# Designing a minibinder against RNA polymerase subunit sigma-24

A protein surface that mixes oily and charged side chains poses a chemical problem. Covering the oily ones is favorable, but a charged group stripped of water needs a polar partner in return. The site considered here, on RNA polymerase subunit sigma-24 from Bacillota, was such a mixture, displayed on helices.

Target sequence: MDYKHEQLVDMDVPMAKNGDGEAFGRLIHKNKHSMYRIAKSILKNEYDAEDAIGAAILHAYAKIYSLRKNENFSHWLLKILINECYAIIRKRTKEIYTSEFIAAQGTYEDKHNDDELTNSLNYLEDDQKIVVILFYYEDMSLKDISKTLHVPEGTVKSRLYRAKGKLRDILGNSI

Starting binder sequence: RRPTAADAAEDARSRRPIRAIARLYIRLMLASDSGDGRIELLAYLTFQRLLSMFEALQRRRRRRRQ

The two are predicted to dock like this:
Amino acid sequence: MDYKHEQLVDMDVPMAKNGDGEAFGRLIHKNKHSMYRIAKSILKNEYDAEDAIGAAILHAYAKIYSLRKNENFSHWLLKILINECYAIIRKRTKEIYTSEFIAAQGTYEDKHNDDELTNSLNYLEDDQKIVVILFYYEDMSLKDISKTLHVPEGTVKSRLYRAKGKLRDILGNSI
Amino acid sequence: RRPTAADAAEDARSRRPIRAIARLYIRLMLASDSGDGRIELLAYLTFQRLLSMFEALQRRRRRRRQ
Repeated sequence: MDYKHEQLVDMDVPMAKNGDGEAFGRLIHKNKHSMYRIAKSILKNEYDAEDAIGAAILHAYAKIYSLRKNENFSHWLLKILINECYAIIRKRTKEIYTSEFIAAQGTYEDKHNDDELTNSLNYLEDDQKIVVILFYYEDMSLKDISKTLHVPEGTVKSRLYRAKGKLRDILGNSI
Repeated sequence: RRPTAADAAEDARSRRPIRAIARLYIRLMLASDSGDGRIELLAYLTFQRLLSMFEALQRRRRRRRQ
């Protein structure tokens, strides 16, 4: 049955490319947890995460007509989101350098009621945490992570290696 | 046609309510995990409003560039 093909084309993608806002909304809803996980891991607070996700949704809406491979929609959307998150970080850094750092330092630790592995990610350096999420939670290849984060693939590998070591220390032999 | 300082200020004013609606949508979208049909309907309506407001902003920006 064609319904069971491994690489089923999501019909919502072609419809959204033709301007169907309801199809686009279904695509966004399908990715809501992935977007939230990524935005919170990068930005650390609810307000900025929501702002980044909103910006990414609108950016994707304006650009979906140019998506070359429909099966890449989810990773394409997450790349847009990551870029929006880093844009917010750059704006916050600029505000700090302009003596507005009190307002820009509203970031604080915000732990959700997640499983033990997910909570342990908060002990990783920021550059390690995002690589773990993209590789293990979002199933991105090392090459795609390298392109998405604009870092060499060797750097992605070393960040994963160090992250796994730290998580092993936190979770494996201690529990 | 190039955007002016007045155009940038108008775009900023238009983006404030769009950002607010986007945040409301994100919260409703995540809350829809409860399966409550009223939350799902509100998320749908909020999303349609968000897209409508965004399209209006984009149309104003295109007209200024032409």

The 66-residue binder met the site with two helices. Each candidate made one or two swaps in the template, meaning the best binder so far, and was compared with it. All structures and changes in binding described here were computed, and none was measured.

## 1. Tyr25Trp and Asp33Glu

On the binder's first helix, Tyr25 rested against the target's Ile57, while Asp33 formed a salt bridge with target Lys32 and a hydrogen bond with target His33. On a quick pass, the swaps seemed to hurt predicted binding badly.

Trp25 reached additionally to target Gly25 and Ile28, and Glu33 kept the aspartate's partners. However, binder Ile26 and Arg27 stopped packing against target Glu50, and binder Met29 lost its backbone hydrogen bond to Lys32. The larger side chains may have displaced the helix, though neither could be blamed alone.

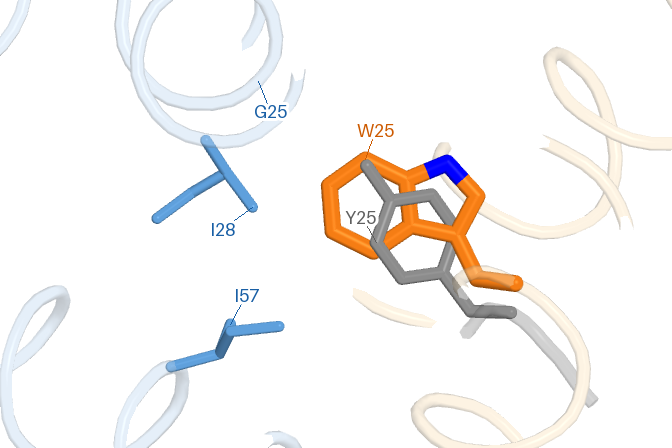
Tyr25Trp is shown with the old side chain in gray, the new one in orange, and target Gly25, Ile28 and Ile57 in blue. Only one of the repeated predictions is pictured each time, with dashes for its possible hydrogen bonds; some don't hold up in repeat predictions, and the text doesn't count them.

## 2. Ser32Thr and Glu55Arg

Binder Ser32 hydrogen-bonded to target Lys32, and Glu55, on the second helix, both touched and hydrogen-bonded to target Tyr61. With these swaps, the binder was predicted to end up binding about as well as before.

Both replacements preserved those interactions. Threonine retains serine's hydroxyl, and a neutral tyrosine can hydrogen-bond with either charge, which probably explained the tolerance.

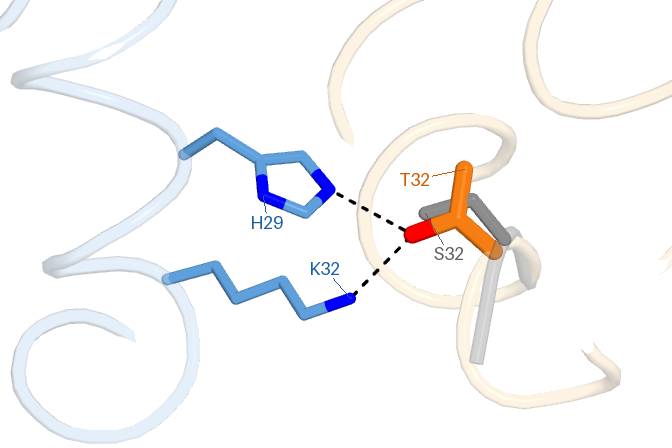
Ser32Thr is shown beside target His29 and Lys32.

## 3. Arg19Ala

Arg19, on the binder's first helix, formed a salt bridge with target Asp51. Under Arg19Ala, computed binding was essentially unaffected.

Alanine made no lasting contact with the target, so the bridge was apparently dispensable. An ion pair often gains little more than it costs to take its charges out of water.

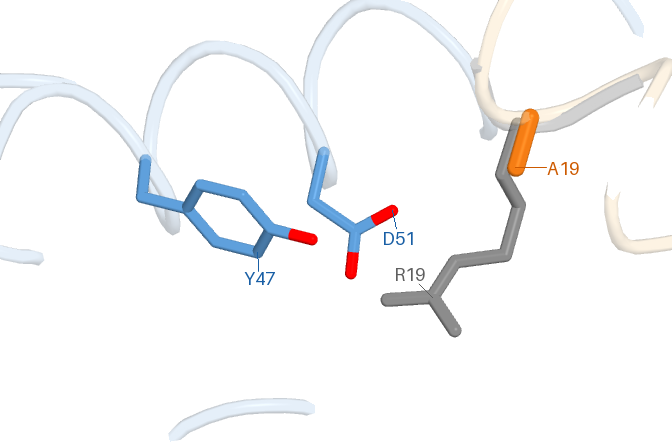
Arg19Ala is shown with target Tyr47 and Asp51.

## 4. Leu30Met

Leu30, on the binder's first helix, lay against target Lys32 and Tyr36. If tested, Leu30Met was expected to come out ahead of the template.

Methionine touched the same residues, so the contacts alone did not explain the gain. Its flexible, unbranched chain may have fitted better against the tyrosine ring and the lysine's hydrocarbon stem. Met30 entered the template.

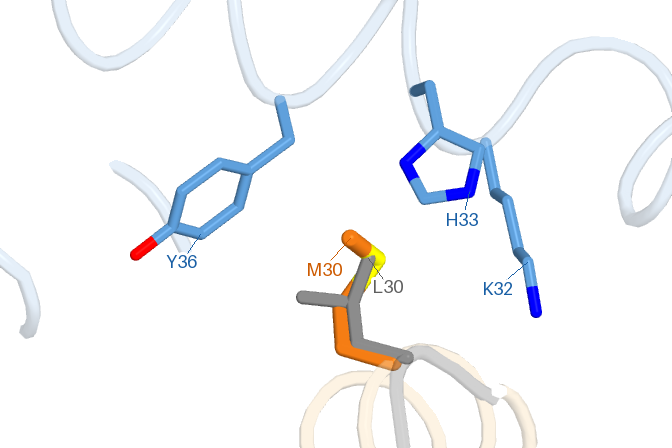
Leu30Met is shown near target Lys32, His33 and Tyr36.

## 5. Ile26Val and Ser32Thr

Binder Ile26 sat against target Glu50 and Ile53, and Ser32 hydrogen-bonded to target Lys32. The swaps yielded a binder predicted to grip the target more firmly than the template did.

Valine kept isoleucine's partners, while Thr32 added a hydrogen bond to target His29. Binder Ala22 now touched target Gly54, and binder Arg23 packed against target Asp51. The smaller valine may have let the helix settle closer, but neither swap was tried alone. Both were carried forward.

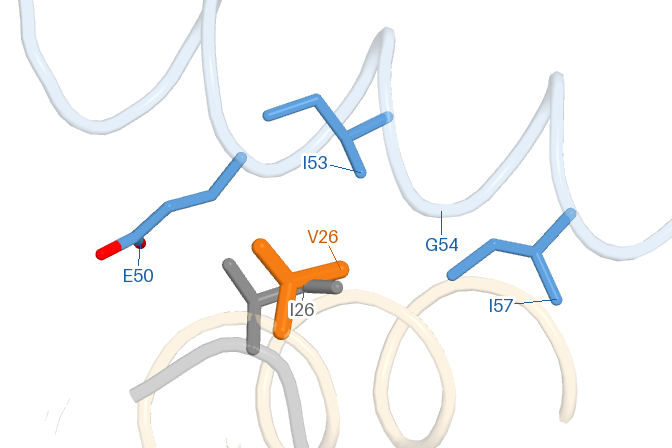
Ile26Val is shown among target Glu50, Ile53, Gly54 and Ile57.

## 6. Arg23Asn and Met30Phe

Binder Arg23 stretched along target Tyr47, Glu50 and Asp51, and Met30 covered target Lys32 and Tyr36. At first look, this pair seemed to weaken modelled binding.

The short, neutral Asn23 scarcely reached the acidic patch. Phe30 added contact with target His33, but binder Asp33 lost its hydrogen bond to that histidine. Either the lost reach or crowding by the rigid ring could have been responsible.

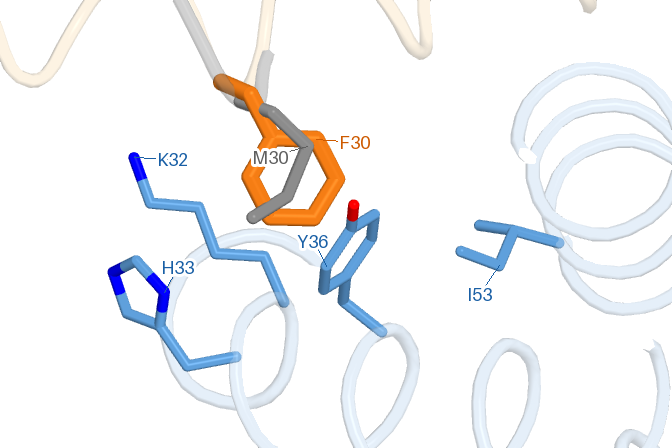
Met30Phe is shown with target Lys32, His33, Tyr36 and Ile53.

## 7. Met30Asp and Tyr44Phe

Met30 lay on target Lys32 and Tyr36, while Tyr44, on the binder's second helix, touched and hydrogen-bonded to target Glu22. With these swaps, the binder ended up binding far worse in the prediction.

No reliable bound arrangement emerged, so new contacts could not be assigned. Aspartate put a short, charged group where a nonpolar one had packed, a plausible cost, but the simultaneous removal of the tyrosine hydroxyl left the cause unsettled.

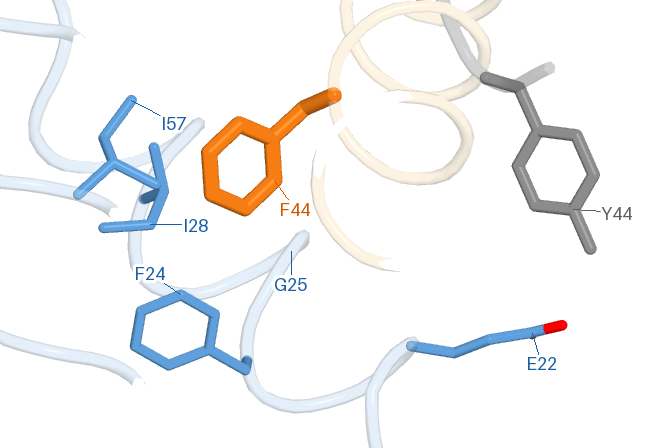
Tyr44Phe is shown laid onto the earlier design's pose, near target Glu22, Phe24, Gly25, Ile28 and Ile57.

## 8. Phe47Gln

Phe47, on the binder's second helix, rested on target Phe24 and Gly25. Under Phe47Gln, predicted binding was worse.

Glutamine gave up that packing for a hydrogen bond to the backbone of target Gly21, and binder Thr32 lost its bond to target His29. Glycine leaves a helix surface open for a flat ring to cover, and the polar amide was probably a poor substitute.

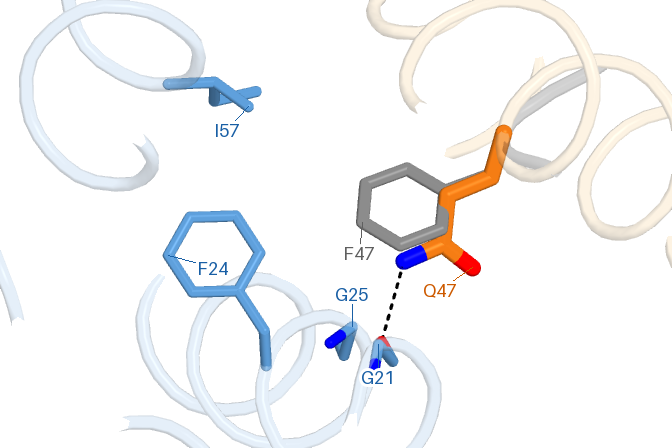
Phe47Gln is shown with target Gly21, Phe24, Gly25 and Ile57.

## 9. Phe54Arg

Farther along the same helix, Phe54 contacted target Leu58, Tyr61 and Ala62. If tested, Phe54Arg was expected to fall behind the template.

Arginine kept Leu58 and Tyr61 but lost Ala62, while binder Ile18 gained contact with Leu58. Its bulky charged tip may have sat awkwardly on this largely nonpolar patch, although the contacts did not establish that.

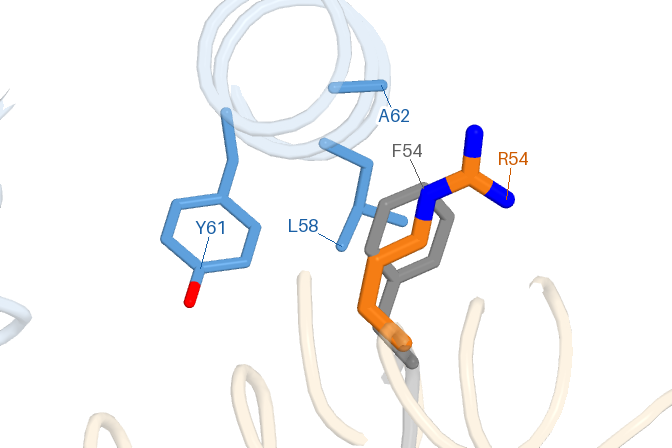
Phe54Arg is shown against target Leu58, Tyr61 and Ala62.

## 10. Leu50Ile and Phe54Gln

Binder Leu50 touched target Leu58, part of the patch that Phe54 covered. The swaps yielded a binder computed to hold the target about as firmly as the template did.

Ile50 kept its contact. Gln54 lost Ala62 but still touched Leu58 and Tyr61, and it hydrogen-bonded to the Leu58 backbone. Binder Ile18 and Ala22 also reached Leu58, and Arg23 formed a salt bridge with target Glu50. These additions may have offset the missing ring.

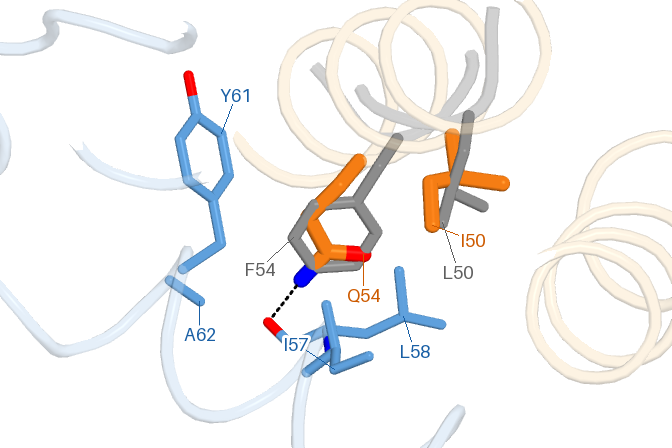
Phe54Gln and Leu50Ile are shown with target Ile57, Leu58, Tyr61 and Ala62.

## 11. Arg19His and Glu55Asp

Binder Arg19 paired with target Asp51, and Glu55 engaged target Tyr61. On a quick pass, the swaps seemed neutral for predicted binding.

His19 found no stable partner, echoing the alanine result. Asp55 retained both the packing and the hydrogen bond with Tyr61, suggesting that the tyrosine accepted polar partners of different lengths.

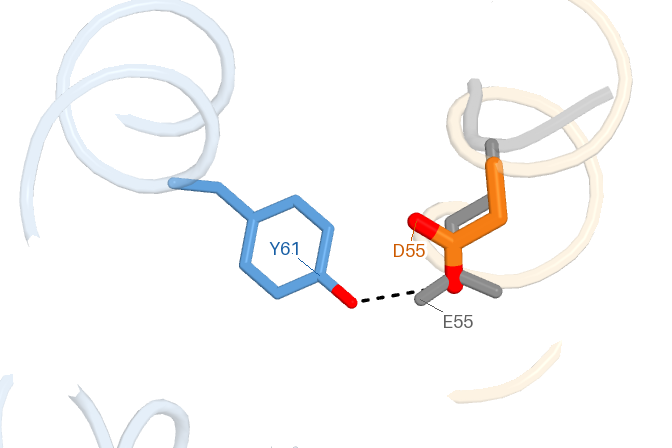
Glu55Asp is shown beside target Tyr61.

## 12. Met29His and Gln48Glu

Met29, on the binder's first helix, lay against target His29 and Lys32 and made a backbone hydrogen bond with the latter. Gln48, on the second, only grazed target Glu22. With this pair, the binder was predicted to end up binding much worse.

The new histidine kept methionine's contacts, touched target Ile28 and hydrogen-bonded to target His29, which lost its bond to binder Thr32. Glu48 made no persistent contact. The contacts did not explain so large a drop. Burying a polar ring or placing an acid near Glu22 might have contributed.

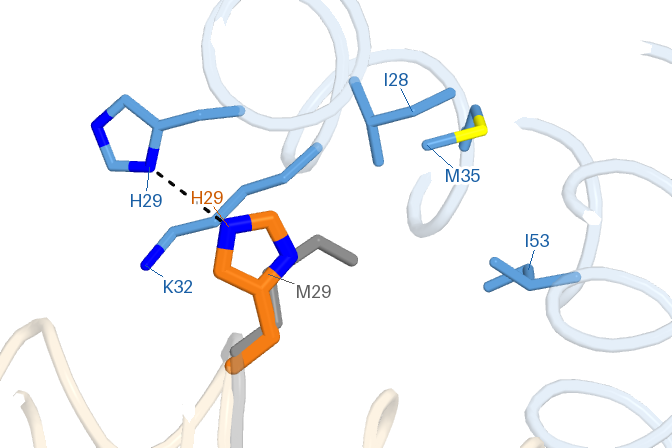
Met29His is shown among target Ile28, His29, Lys32, Met35 and Ile53.

## 13. Ala22Gly and Leu51Met

Ala22, on the binder's first helix, touched target Gly54, and Leu51, on the second, touched target Gly21 and Tyr61. Under these swaps, modelled binding was about unchanged.

Gly22 hardly reached Gly54, and Met51 kept only Tyr61. The contacts with the target glycines apparently mattered little, unless opposing effects cancelled.

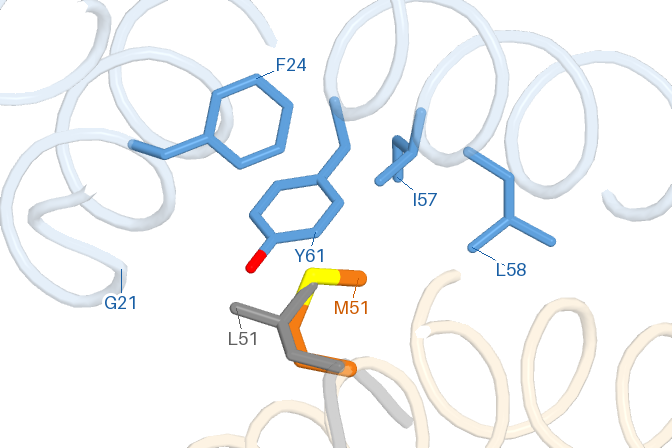
Leu51Met is shown with target Gly21, Phe24, Ile57, Leu58 and Tyr61.

## 14. Tyr25Lys and Glu55Leu

Binder Tyr25 covered target Ile57, and Glu55 hydrogen-bonded to target Tyr61. If tested, this candidate was expected to finish far behind the template.

The binder could not be placed on the target with confidence. Lysine brought a charge toward a nonpolar surface, and leucine could not make the hydrogen bond that glutamate, arginine and aspartate had all supplied. Either mismatch might have caused the loss.

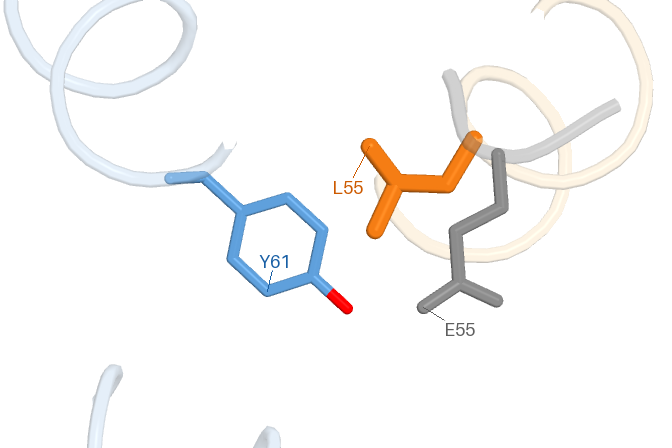
Glu55Leu is shown laid onto the earlier design's pose, beside target Tyr61.

## 15. Ala22Gly and Tyr44Lys

Binder Ala22 rested on target Gly54, and Tyr44 touched and hydrogen-bonded to target Glu22. The swaps yielded a binder with a firmer predicted grip than the template's.

Gly22 only brushed Gly54, Lys44 had no steady partner, and binder Leu51 lost contact with target Gly21, so the contacts did not explain the gain. Lysine might have attracted Glu22 from a distance, but its effect was never isolated. Both swaps joined the template.

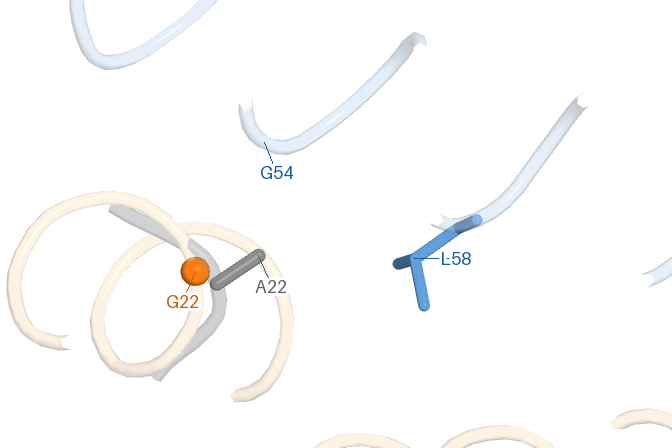
Ala22Gly is shown near target Gly54 and Leu58.

## 16. Gly22His and Met29Gln

Binder Gly22 lay just within reach of target Gly54, and Met29 packed against target His29 and Lys32. At first look, these swaps seemed to damage computed binding severely.

No dependable complex was obtained. Histidine may have been too large for a space previously occupied by alanine or glycine. Glutamine, like histidine earlier, made position 29 more polar, which offered a second possible cause.

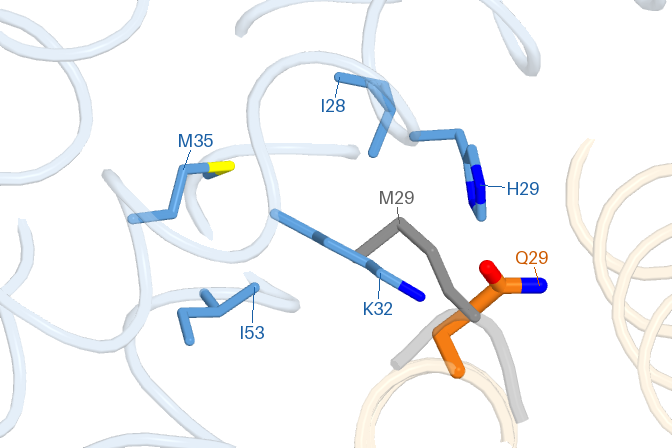
Met29Gln is shown with target Ile28, His29, Lys32, Met35 and Ile53.

## 17. Phe54Lys

Binder Phe54 still covered target Leu58, Tyr61 and Ala62. With Phe54Lys, the binder was predicted to end up binding about as well as before.

Lysine touched only Leu58, while binder Ile18 gained contact with Leu58 and binder Leu51 with target Phe24. Neighboring residues may have compensated. Neither positive charge nor losing Ala62 was therefore enough to explain arginine's poorer result, although the template had since changed.

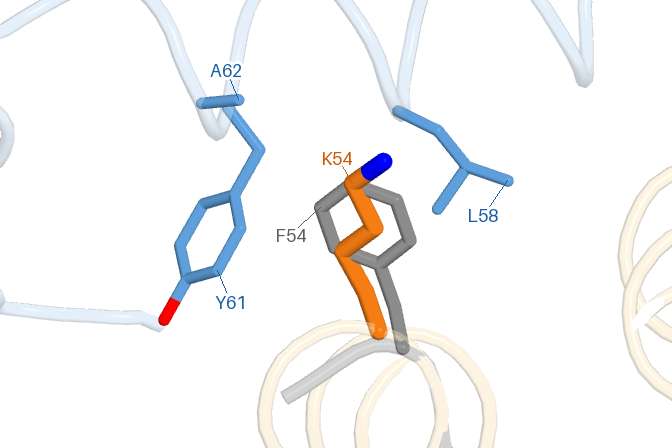
Phe54Lys is shown against target Leu58, Tyr61 and Ala62.

## What the target wanted from a binder

The best design was candidate 15, which carried Ala22Gly, Ile26Val, Leu30Met, Ser32Thr and Tyr44Lys. Its interface was modelled with confidence, and its predicted binding was far better than that of the starting binder.

Final binder sequence: RRPTAADAAEDARSRRPIRAIGRLYVRLMMATDSGDGRIELLAKLTFQRLLSMFEALQRRRRRRRQ

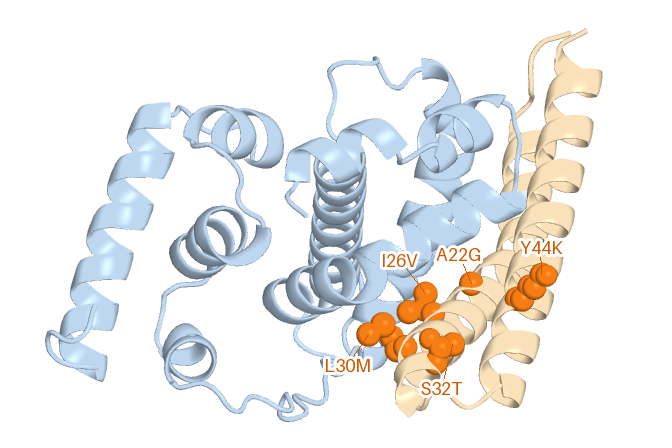
The final complex is shown with the target in pale blue, the binder in pale orange and the side chains that differ from the start as orange spheres.

The predictions favored well-fitted nonpolar packing. The clearest cases were methionine at binder position 30, against target Lys32 and Tyr36, and phenylalanine at 47, over target Phe24 and Gly25. Evidence from paired swaps also supported keeping binder Tyr25 on target Ile57, Met29 on target His29 and Lys32, a compact valine at 26 and a very small residue at 22.

Around that packing, the favored design set binder Arg23 and Arg27 against the target's acidic patch at Glu50 and Asp51. Binder Thr32 and Asp33 engaged target Lys32, and a hydrogen-bonding side chain at 55 met target Tyr61. Position 19 was permissive, 44 needed no aromatic ring, and 50 and 51 accepted similar nonpolar residues in paired swaps.

The predictions argued against glutamine at 47 and arginine at 54, although 54 tolerated lysine and, alongside Ile50, glutamine. With less certainty, they also discouraged bulk at 22, tryptophan or lysine at 25, asparagine at 23, polar residues at 29, aspartate or phenylalanine at 30, and leucine at 55.